Fitting a nanobody to the helices of an AbiEi antitoxin domain

How does a binder grip a helical surface where small alanines and larger hydrophobic side chains sit among charged groups? Covering the nonpolar patches sheds water favorably, but covering a charge without giving it a partner is costly. That is the problem posed by this site on the AbiEi antitoxin C-terminal domain-containing protein from Cellulomonas.

Target sequence: MSTRLDEFRAAAPPLPRTVTREDLGAAAWFGLLRDGVVRVVWGDVAVPADLSDTPEVRALALAPLVPARGVIGRGSAAWVHTGRYPPGRVEVLVRTGARRTDPHPARVAAEATLPHADVVRVGAHRATSVQRTGIDIARMLPAPQAVATLRALQDVGFEPGRALDRLAGFRGHRGVRQAYATLLDL

Starting nanobody (VHH): EVQLLESGGGLVQPGGSLRLSCAASGRTSSFAVMAWFRQAPGKERELVSEIYLLGIIYYADSVKGRFTISRDNSKNTLYLQMNSLKPEDTAVYYCNAVRLRSLEILDYWGQGTLVTVSS

Structure prediction before any mutation:
Amino acid sequence: MSTRLDEFRAAAPPLPRTVTREDLGAAAWFGLLRDGVVRVVWGDVAVPADLSDTPEVRALALAPLVPARGVIGRGSAAWVHTGRYPPGRVEVLVRTGARRTDPHPARVAAEATLPHADVVRVGAHRATSVQRTGIDIARMLPAPQAVATLRALQDVGFEPGRALDRLAGFRGHRGVRQAYATLLDL
Amino acid sequence: EVQLLESGGGLVQPGGSLRLSCAASGRTSSFAVMAWFRQAPGKERELVSEIYLLGIIYYADSVKGRFTISRDNSKNTLYLQMNSLKPEDTAVYYCNAVRLRSLEILDYWGQGTLVTVSS
């Protein structure tokens, strides 16, 4: 065991990148929040208070619920990209044929066709691209929520015209007619 | 309020032609999608063809090459030219239109027009 590493770390142990209420217990959790040592990013997940609010930090907060081959998708990807409208459960996409069977109450998993161009890295994690996220939001959310989320995605580079062009390739998929109507109104 | 008014149905011999029209009444912006559906006796309603505001068109395989959909956006009118009609095309044909209004997807349907193809 290296004594020098122990001496280097003796002043203050660094916080883990994420901490949870479950792991800390209520007293430590609320104490760290009260003292401004950590801040909540999502659910009962917090990070050191000095981390900037970035897509990478938001993806990090979801990561404990994302399987190794999972892609953050739908409303969860929209929140990762925009910082707005945090999801109630982590939405994870897996490619067709890689179906997961392990349910979790804080996760929703679904199969999807995911071309490589539709998946981007966000830190060490994967999410649907801004453009694919917008298509999925337009197809799947009720119009009030879809419009609000799509406006937020536009602030980070979503282009409705490109999405309209791509909807031809989604013909026959659920929600294409709804998505087209919503995207035309942006 | 918006109403869809179909016309052009009727009785026709196999191999014949009909042209269906669907006019939207009311003052509205253009619909995002307009479509023809049909329902034959004892069967589920099925999509025949649809046309998107920016020009994308789809046909069911069973009608491709025989039917032509078009729309006049200035009049909010939808057409279906049906050629080489077969007894299998016998159905009630419904006009459908979709748009977003006040943050709600609105899905309008006509009352249908009967097309009978028989000798």
């Amino acid at each position: 065991m290296s004594t020098r590493l122990d001496e280097f770390r003796a002043a203050a142990p660094p916080l883990p990148r994420t901490v949870t209420r479950e792991d800390l217990g209520a007293a430590a959790w609320f104490g760290l929040l009260r003292d401004g040592v950590v801040r909540v990013v999502w659910g009962d997940v917090a990070v050191p208070a000095d981390l900037s609010d970035t897509p990478e930090v938001r993806a990090l907060a979801l990561a404990p619920l994302v399987p190794a081959r999972g892609v953050i998708g739908r409303g969860s990807a929209a929140w990762v990209h925009t910082g707005r409208y945090p999801p109630g459960r982590v939405e994870v996409l897996v490619r067709t044929g890689a179906r997961r069977t392990d349910p979790h109450p804080a996760r929703v998993a679904a199969e999807a066709t995911l071309p490589h161009a539709d998946v981007v890295r966000v830190g060490a994690h994967r999410a649907t691209s801004v453009q694919r996220t917008g298509i999925d939001i337009a197809r799947m959310l009720p119009a009030p929520q879809a419009v609000a989320t799509l406006r937020a995605l536009q602030d980070v580079g979503f282009e409705p015209g490109r999405a309209l062009d791509r909807l031809a390739g989604f013909r026959g998929h659920r929600g294409v007619r709804q998505a087209y109507a919503t995207l035309l109104d942006l | 309020e918006v109403q869809l008014l179909e016309s052009g149905g009727g009785l026709v011999q196999p191999g014949g032609s009909l042209r269906l029209s669907c006019a939207a009444s009311g003052r509205t912006s253009s619909f995002a999608v307009m479509a023809w559906f049909r329902q034959a006796p004892g069967k589920e309603r099925e999509l025949v063809s649809e046309i998107y505001l920016l020009g994308i068109i789809y046909y069911a395989d069973s009608v491709k090459g025989r039917f032509t959909i078009s729309r006049d956006n200035s009049k909010n009118t939808l057409y279906l030219q049906m050629n080489s009609l077969k007894p299998e095309d016998t159905a009630v044909y419904y006009c459908n239109a979709v748009r977003l209004r006040s943050l709600e997807i609105l899905d309008y349907w006509g009352q249908g027009t009967l097309v009978t193809v028989s000798s």

Every structure and binding verdict here is a computed prediction, not a measurement. Residues are numbered sequentially along each chain, not by an antibody scheme. Each variant is built on the incumbent, the best design so far, and compared with it.

1. Q: Would one expect I56L+R99Y to bind less well than the starting design? A: Yes, weaker binding is predicted. In CDR2, Leu56 rests against target Ala168 as isoleucine does, and in CDR3, Tyr99 only grazes target Ala181, like the arginine it replaces. These unchanged contacts do not explain the decline.

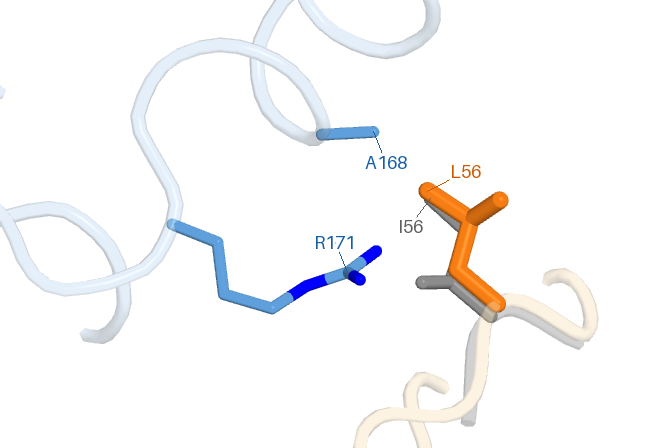
I56L near target Ala168 and Arg171, with the old side chain gray, the new one orange and target residues blue. Only one of the repeated predictions is pictured each time, with dashes for its possible hydrogen bonds; some don't hold up in repeat predictions, and the text doesn't count them.

2. Q: Would dropping A32F+N96D mean missing a better binder? A: No, predicted binding falls sharply, and the variant has no reliable placement. In the incumbent, CDR1's Ala32 sits against target Tyr180 and Ala181, while CDR3's Asn96 hydrogen-bonds to target Arg177. Phenylalanine may be too large for that space, though the aspartate could also be responsible.

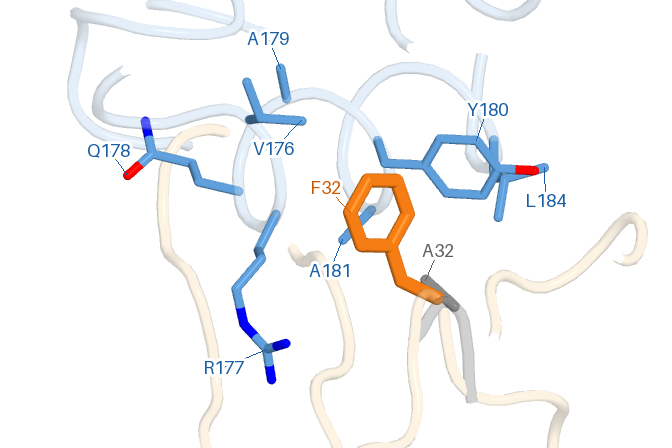
A32F laid onto the incumbent's pose, near target Arg177, Tyr180 and Ala181.

3. Q: How would you describe the impact of Y52I+L100R on binding? A: Negative, by prediction. Unlike leucine, CDR3's Arg100 hydrogen-bonds to the target backbone at Ala181, Thr182 and Asp185. In CDR2, however, position 52 loses target Val176, Ile56 loses target Ala168, and Leu54 trades its packing and backbone hydrogen bond with target Tyr180 for contact with Leu164. Those losses may outweigh the new bonds.

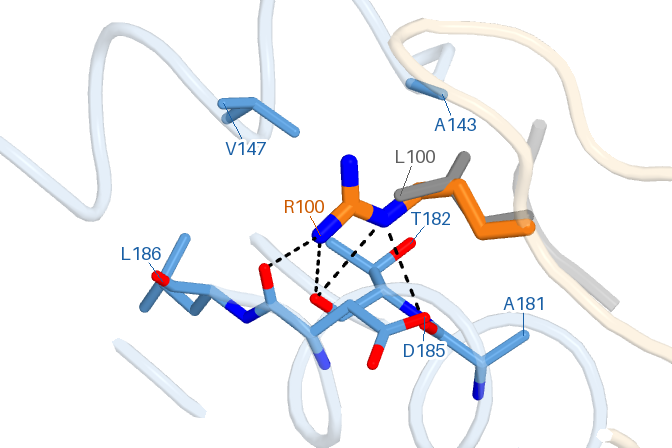
L100R beside target Val147, Ala181, Thr182 and Asp185.

4. Q: Should R99K+L100M bind less well than the incumbent? A: No, comparable binding is expected, so the starting design stays. Binder Met100 keeps leucine's contacts with target Ala181 and Asp185 and adds Ala143 and Thr182, while binder Lys99 remains peripheral. The cost of ordering a flexible methionine may offset its extra reach.

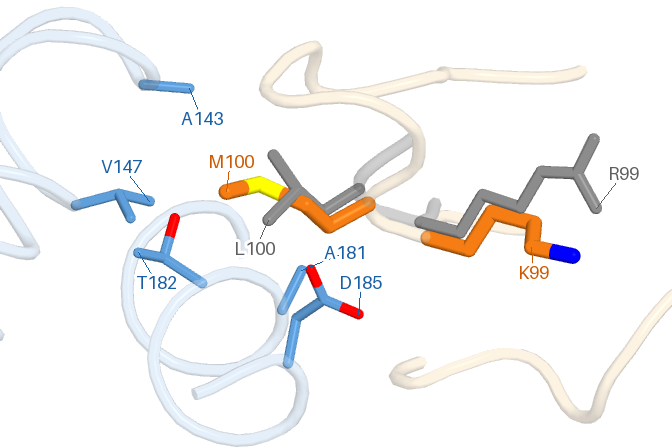
R99K+L100M near target Ala143, Ala181, Thr182 and Asp185.

5. Q: If Y52L+Y58W left the panel, would a better binder go with it? A: No, modelled binding is far weaker, with no trustworthy pose. The incumbent's Tyr52 lies against target Val176 and Tyr180, and its Tyr58 against target Arg171. Leucine removes a flat ring and tryptophan enlarges one, so either could spoil the fit of CDR2.

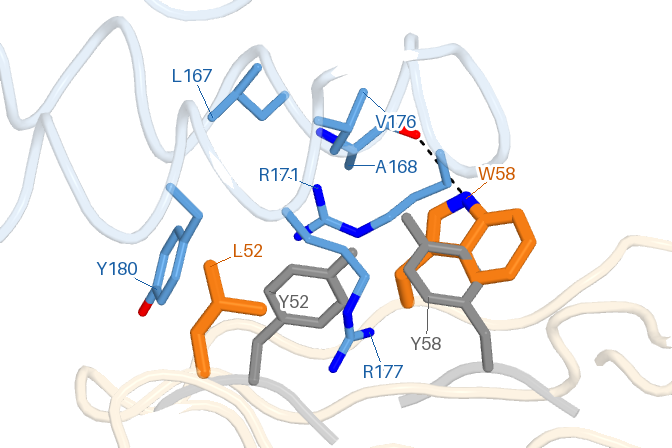
Y52L+Y58W with target Arg171, Val176 and Tyr180.

6. Q: What does L53A+E104V do to binding? A: The predicted effect is positive, and both mutations enter the incumbent. In CDR2, Leu53 leans on target Leu184, whereas Ala53 only brushes it and Tyr180. CDR3's position 104 skims target Ala143 before and after. The contacts offer no clear explanation, though less crowding or the removal of a negative charge might help.

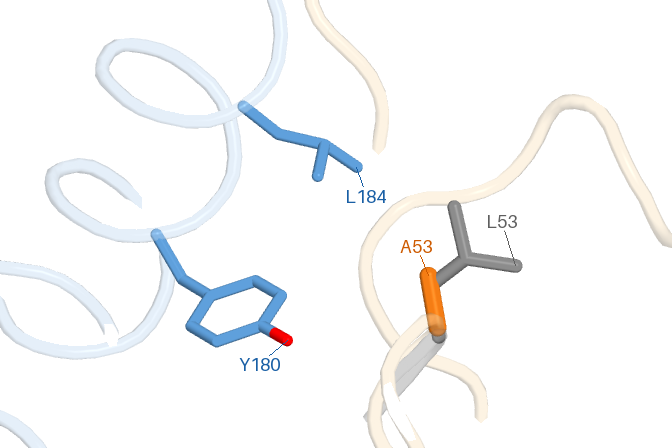
L53A beside target Tyr180 and Leu184.

7. Q: Would one anticipate weaker binding from Y52H+A53S? A: Yes, much weaker binding is predicted, and the complex cannot be placed with confidence. The incumbent's Tyr52 presses against target Tyr180, with its Ala53 at the fringe of target Tyr180 and Leu184. Both replacements are more polar, which probably suits this hydrophobic patch poorly.

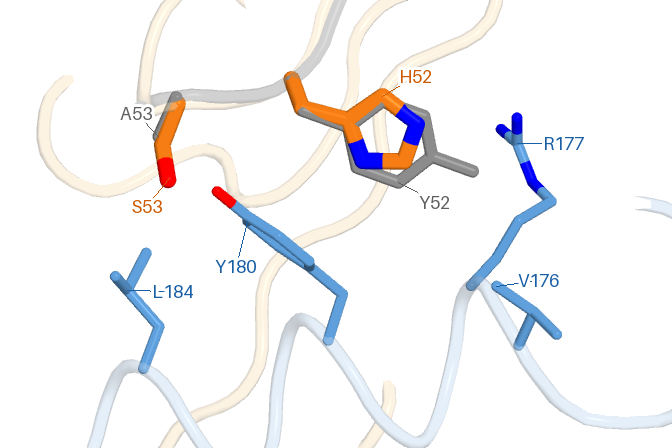
Y52H+A53S laid onto the incumbent's pose, near target Val176, Tyr180 and Leu184.

8. Q: Would skipping L103G+I105N mean overlooking a better binder? A: No, computed binding drops steeply, leaving no dependable pose. In the incumbent's CDR3, Leu103 covers target Pro144 and Val147, and Ile105 meets target Ala143 and Gln178. Glycine removes one side chain and asparagine makes the other polar, plausibly undoing the loop's hydrophobic grip.

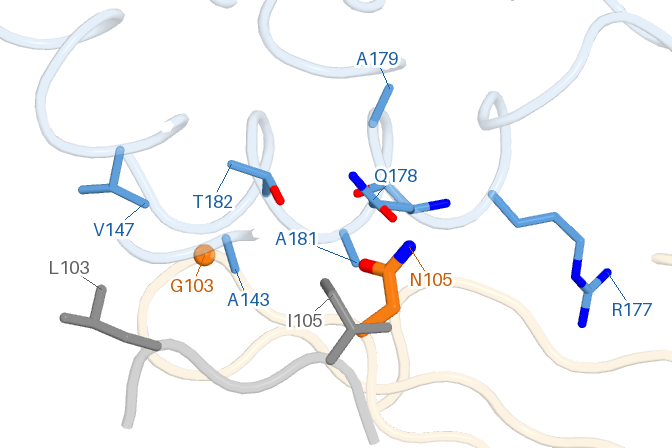
L103G+I105N laid onto the incumbent's pose, near target Ala143, Val147 and Gln178.

9. Q: How does V33F+V98Q affect binding? A: Very negatively, the prediction says. The incumbent's two valines lightly touch target Arg177, with CDR1's Val33 also near target Tyr180 and CDR3's Val98 near target Ala181. A ring at 33 might crowd the interface, or an amide at 98 might lack a partner, but the variant's geometry is too uncertain to tell.

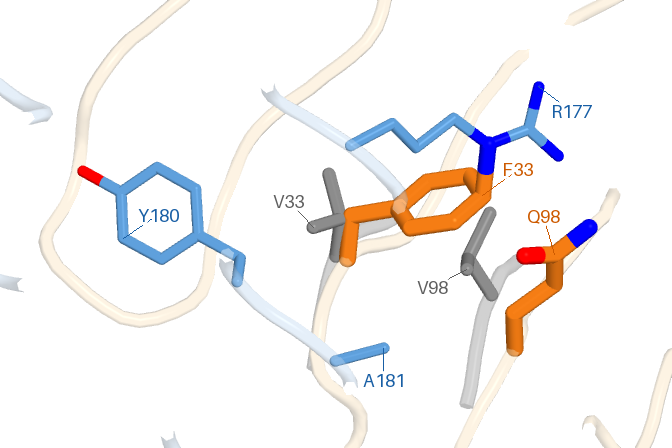
V33F+V98Q with target Arg177, Tyr180 and Ala181.

10. Q: Is L54I+Y58K likely to bind less well than the incumbent? A: Yes, far weaker binding is expected, and no convincing pose emerges. Binder Leu54 nestles against target Tyr180 and Leu184 and makes a backbone hydrogen bond to that tyrosine. Isoleucine branches closer to the backbone and may disturb this arrangement, while binder Lys58 would bring a positive charge toward target Arg171.

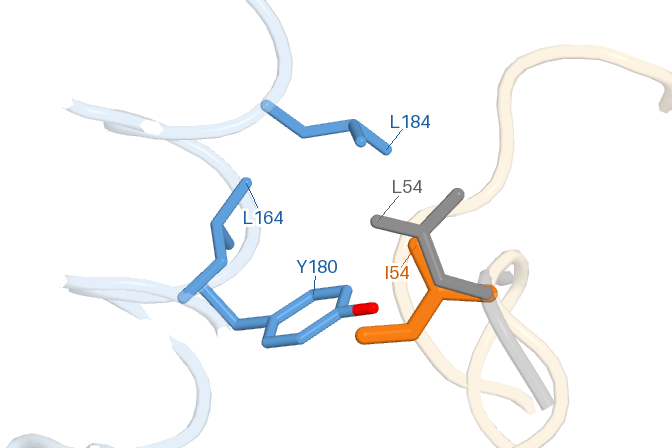
L54I laid onto the incumbent's pose, near target Leu164, Tyr180 and Leu184.

11. Q: Would dropping V98F+I105F mean missing a better binder? A: Yes, it is predicted to bind better, and both mutations carry forward. Where valine makes only glancing contact, binder Phe98 lies against target Arg177, Gln178 and Ala181. Binder Phe105 keeps target Ala143 and Gln178 and adds Ala181. Elsewhere, binder Leu100 gains target Thr182, while binder Ala32 loses target Tyr180. Together, the rings seem to fill room left around the target's small alanines.

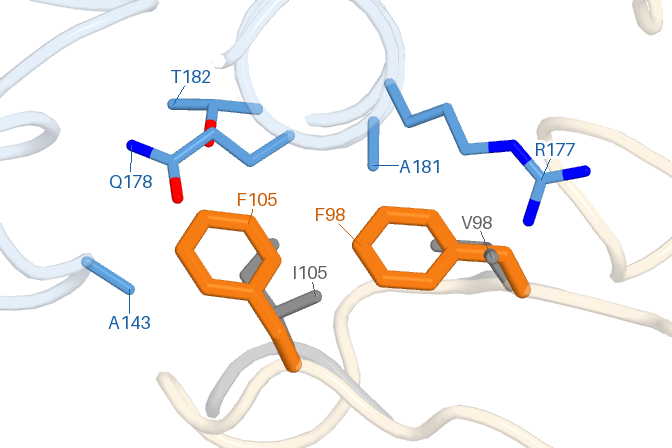
V98F+I105F with target Ala143, Arg177, Gln178 and Ala181.

12. Q: What is the impact of V33G+R99L on binding? A: Strongly negative, as modelled. Binder Gly33 gives up valine's contact with target Arg177, while binder position 99 stays marginal. Although binder Phe105 picks up that arginine, Phe98 loses target Gln178 and Ala181, and Leu100 loses target Thr182. Removing the valine may leave a gap that unsettles CDR3.

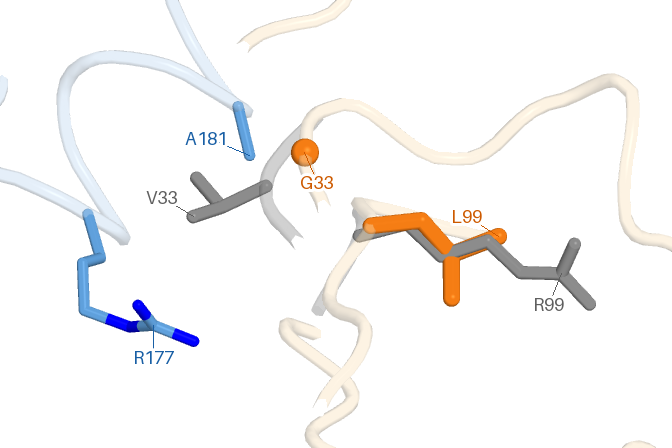
V33G+R99L with target Arg177 and Ala181.

13. Q: Would one expect V33I+I56E to weaken binding? A: No, similar binding is predicted, and the incumbent stays. Binder Ile33 keeps target Arg177 and adds Tyr180, which binder Ala32 also regains. Binder Glu56 scarcely reaches target Ala168, where isoleucine sits snugly. A small gain and loss may cancel, or neither may matter much.

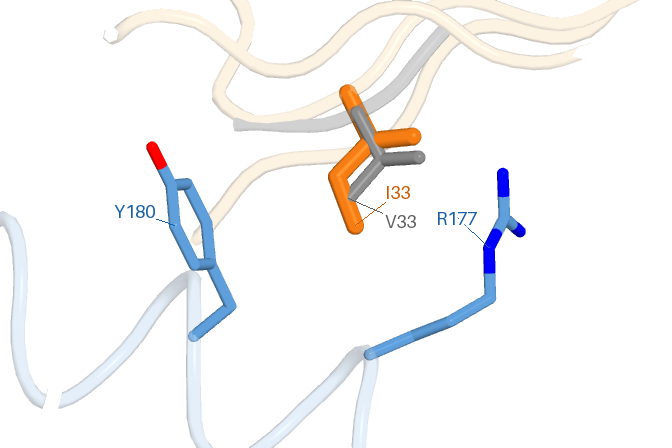
V33I beside target Arg177 and Tyr180.

14. Q: Would setting Y52F+N96P aside cost us a better binder? A: No, predicted binding is far worse, with no well-defined placement. Proline cannot reproduce the side-chain hydrogen bond from binder Asn96 to target Arg177, and it may distort the base of CDR3. Binder Phe52 retains a ring for target Tyr180, but the effect of its missing hydroxyl cannot be separated out.

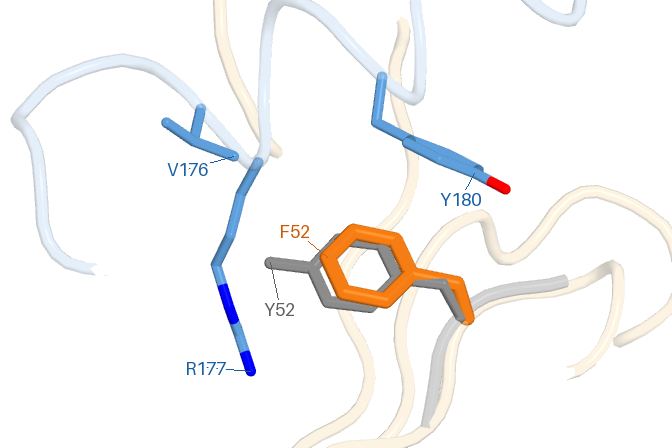
Y52F laid onto the incumbent's pose, near target Val176, Arg177 and Tyr180.

15. Q: How would you describe the effect of V33I+R101K on binding? A: Negligible, by prediction, so neither mutation is kept. Binder Ile33 and Ala32 again gain target Tyr180, while CDR3's position 101 makes no lasting contact as arginine or lysine. This second result suggests that isoleucine is tolerated at 33 without offering an advantage.

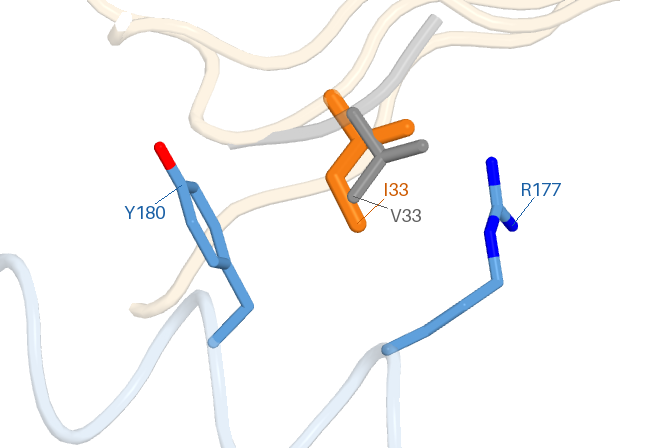
V33I with target Arg177 and Tyr180.

The best design overall is variant 11, carrying L53A+V98F+E104V+I105F. It is predicted to bind far better than the start, and its interface is modelled with confidence.

Final sequence: EVQLLESGGGLVQPGGSLRLSCAASGRTSSFAVMAWFRQAPGKERELVSEIYALGIIYYADSVKGRFTISRDNSKNTLYLQMNSLKPEDTAVYYCNAFRLRSLVFLDYWGQGTLVTVSS

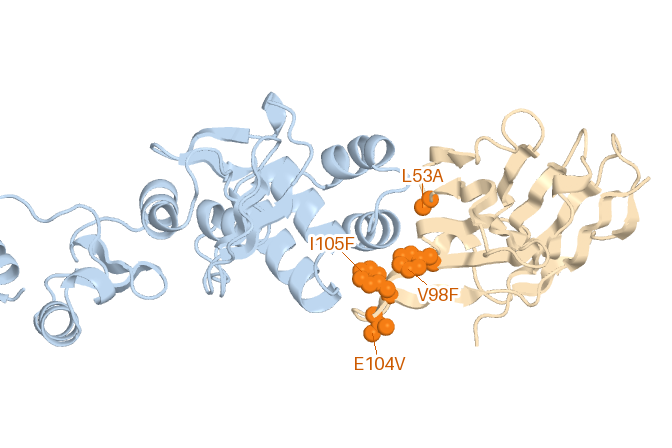
The whole final complex, with the target pale blue, the binder pale orange and side chains that differ from the start as orange spheres.

So what does this target want? The predictions favor broad hydrophobic cover from CDR3: Phe98 and Phe105 around target Gln178 and Ala181, Leu103 over target Pro144 and Val147, and leucine or methionine at binder position 100. They also favor designs that keep polar partners for target Arg177, namely a salt bridge from binder Glu50, which is never varied, and a hydrogen bond from binder Asn96.

In CDR2, the favored designs retain Tyr52 and Leu54 against target Tyr180, and Tyr58 against target Arg171. In CDR1, they have a small Ala32 and valine or isoleucine at 33. At the binder's margins, Ala53 and Val104 are favored as a pair.

Because the mutations come in pairs, blame at any one position is an inference. Still, the predictions argue against rings at binder positions 32 and 33, glycine at 33 or 103, polar residues at 98 or 105, and replacing Tyr52, Leu54, Tyr58 or Asn96.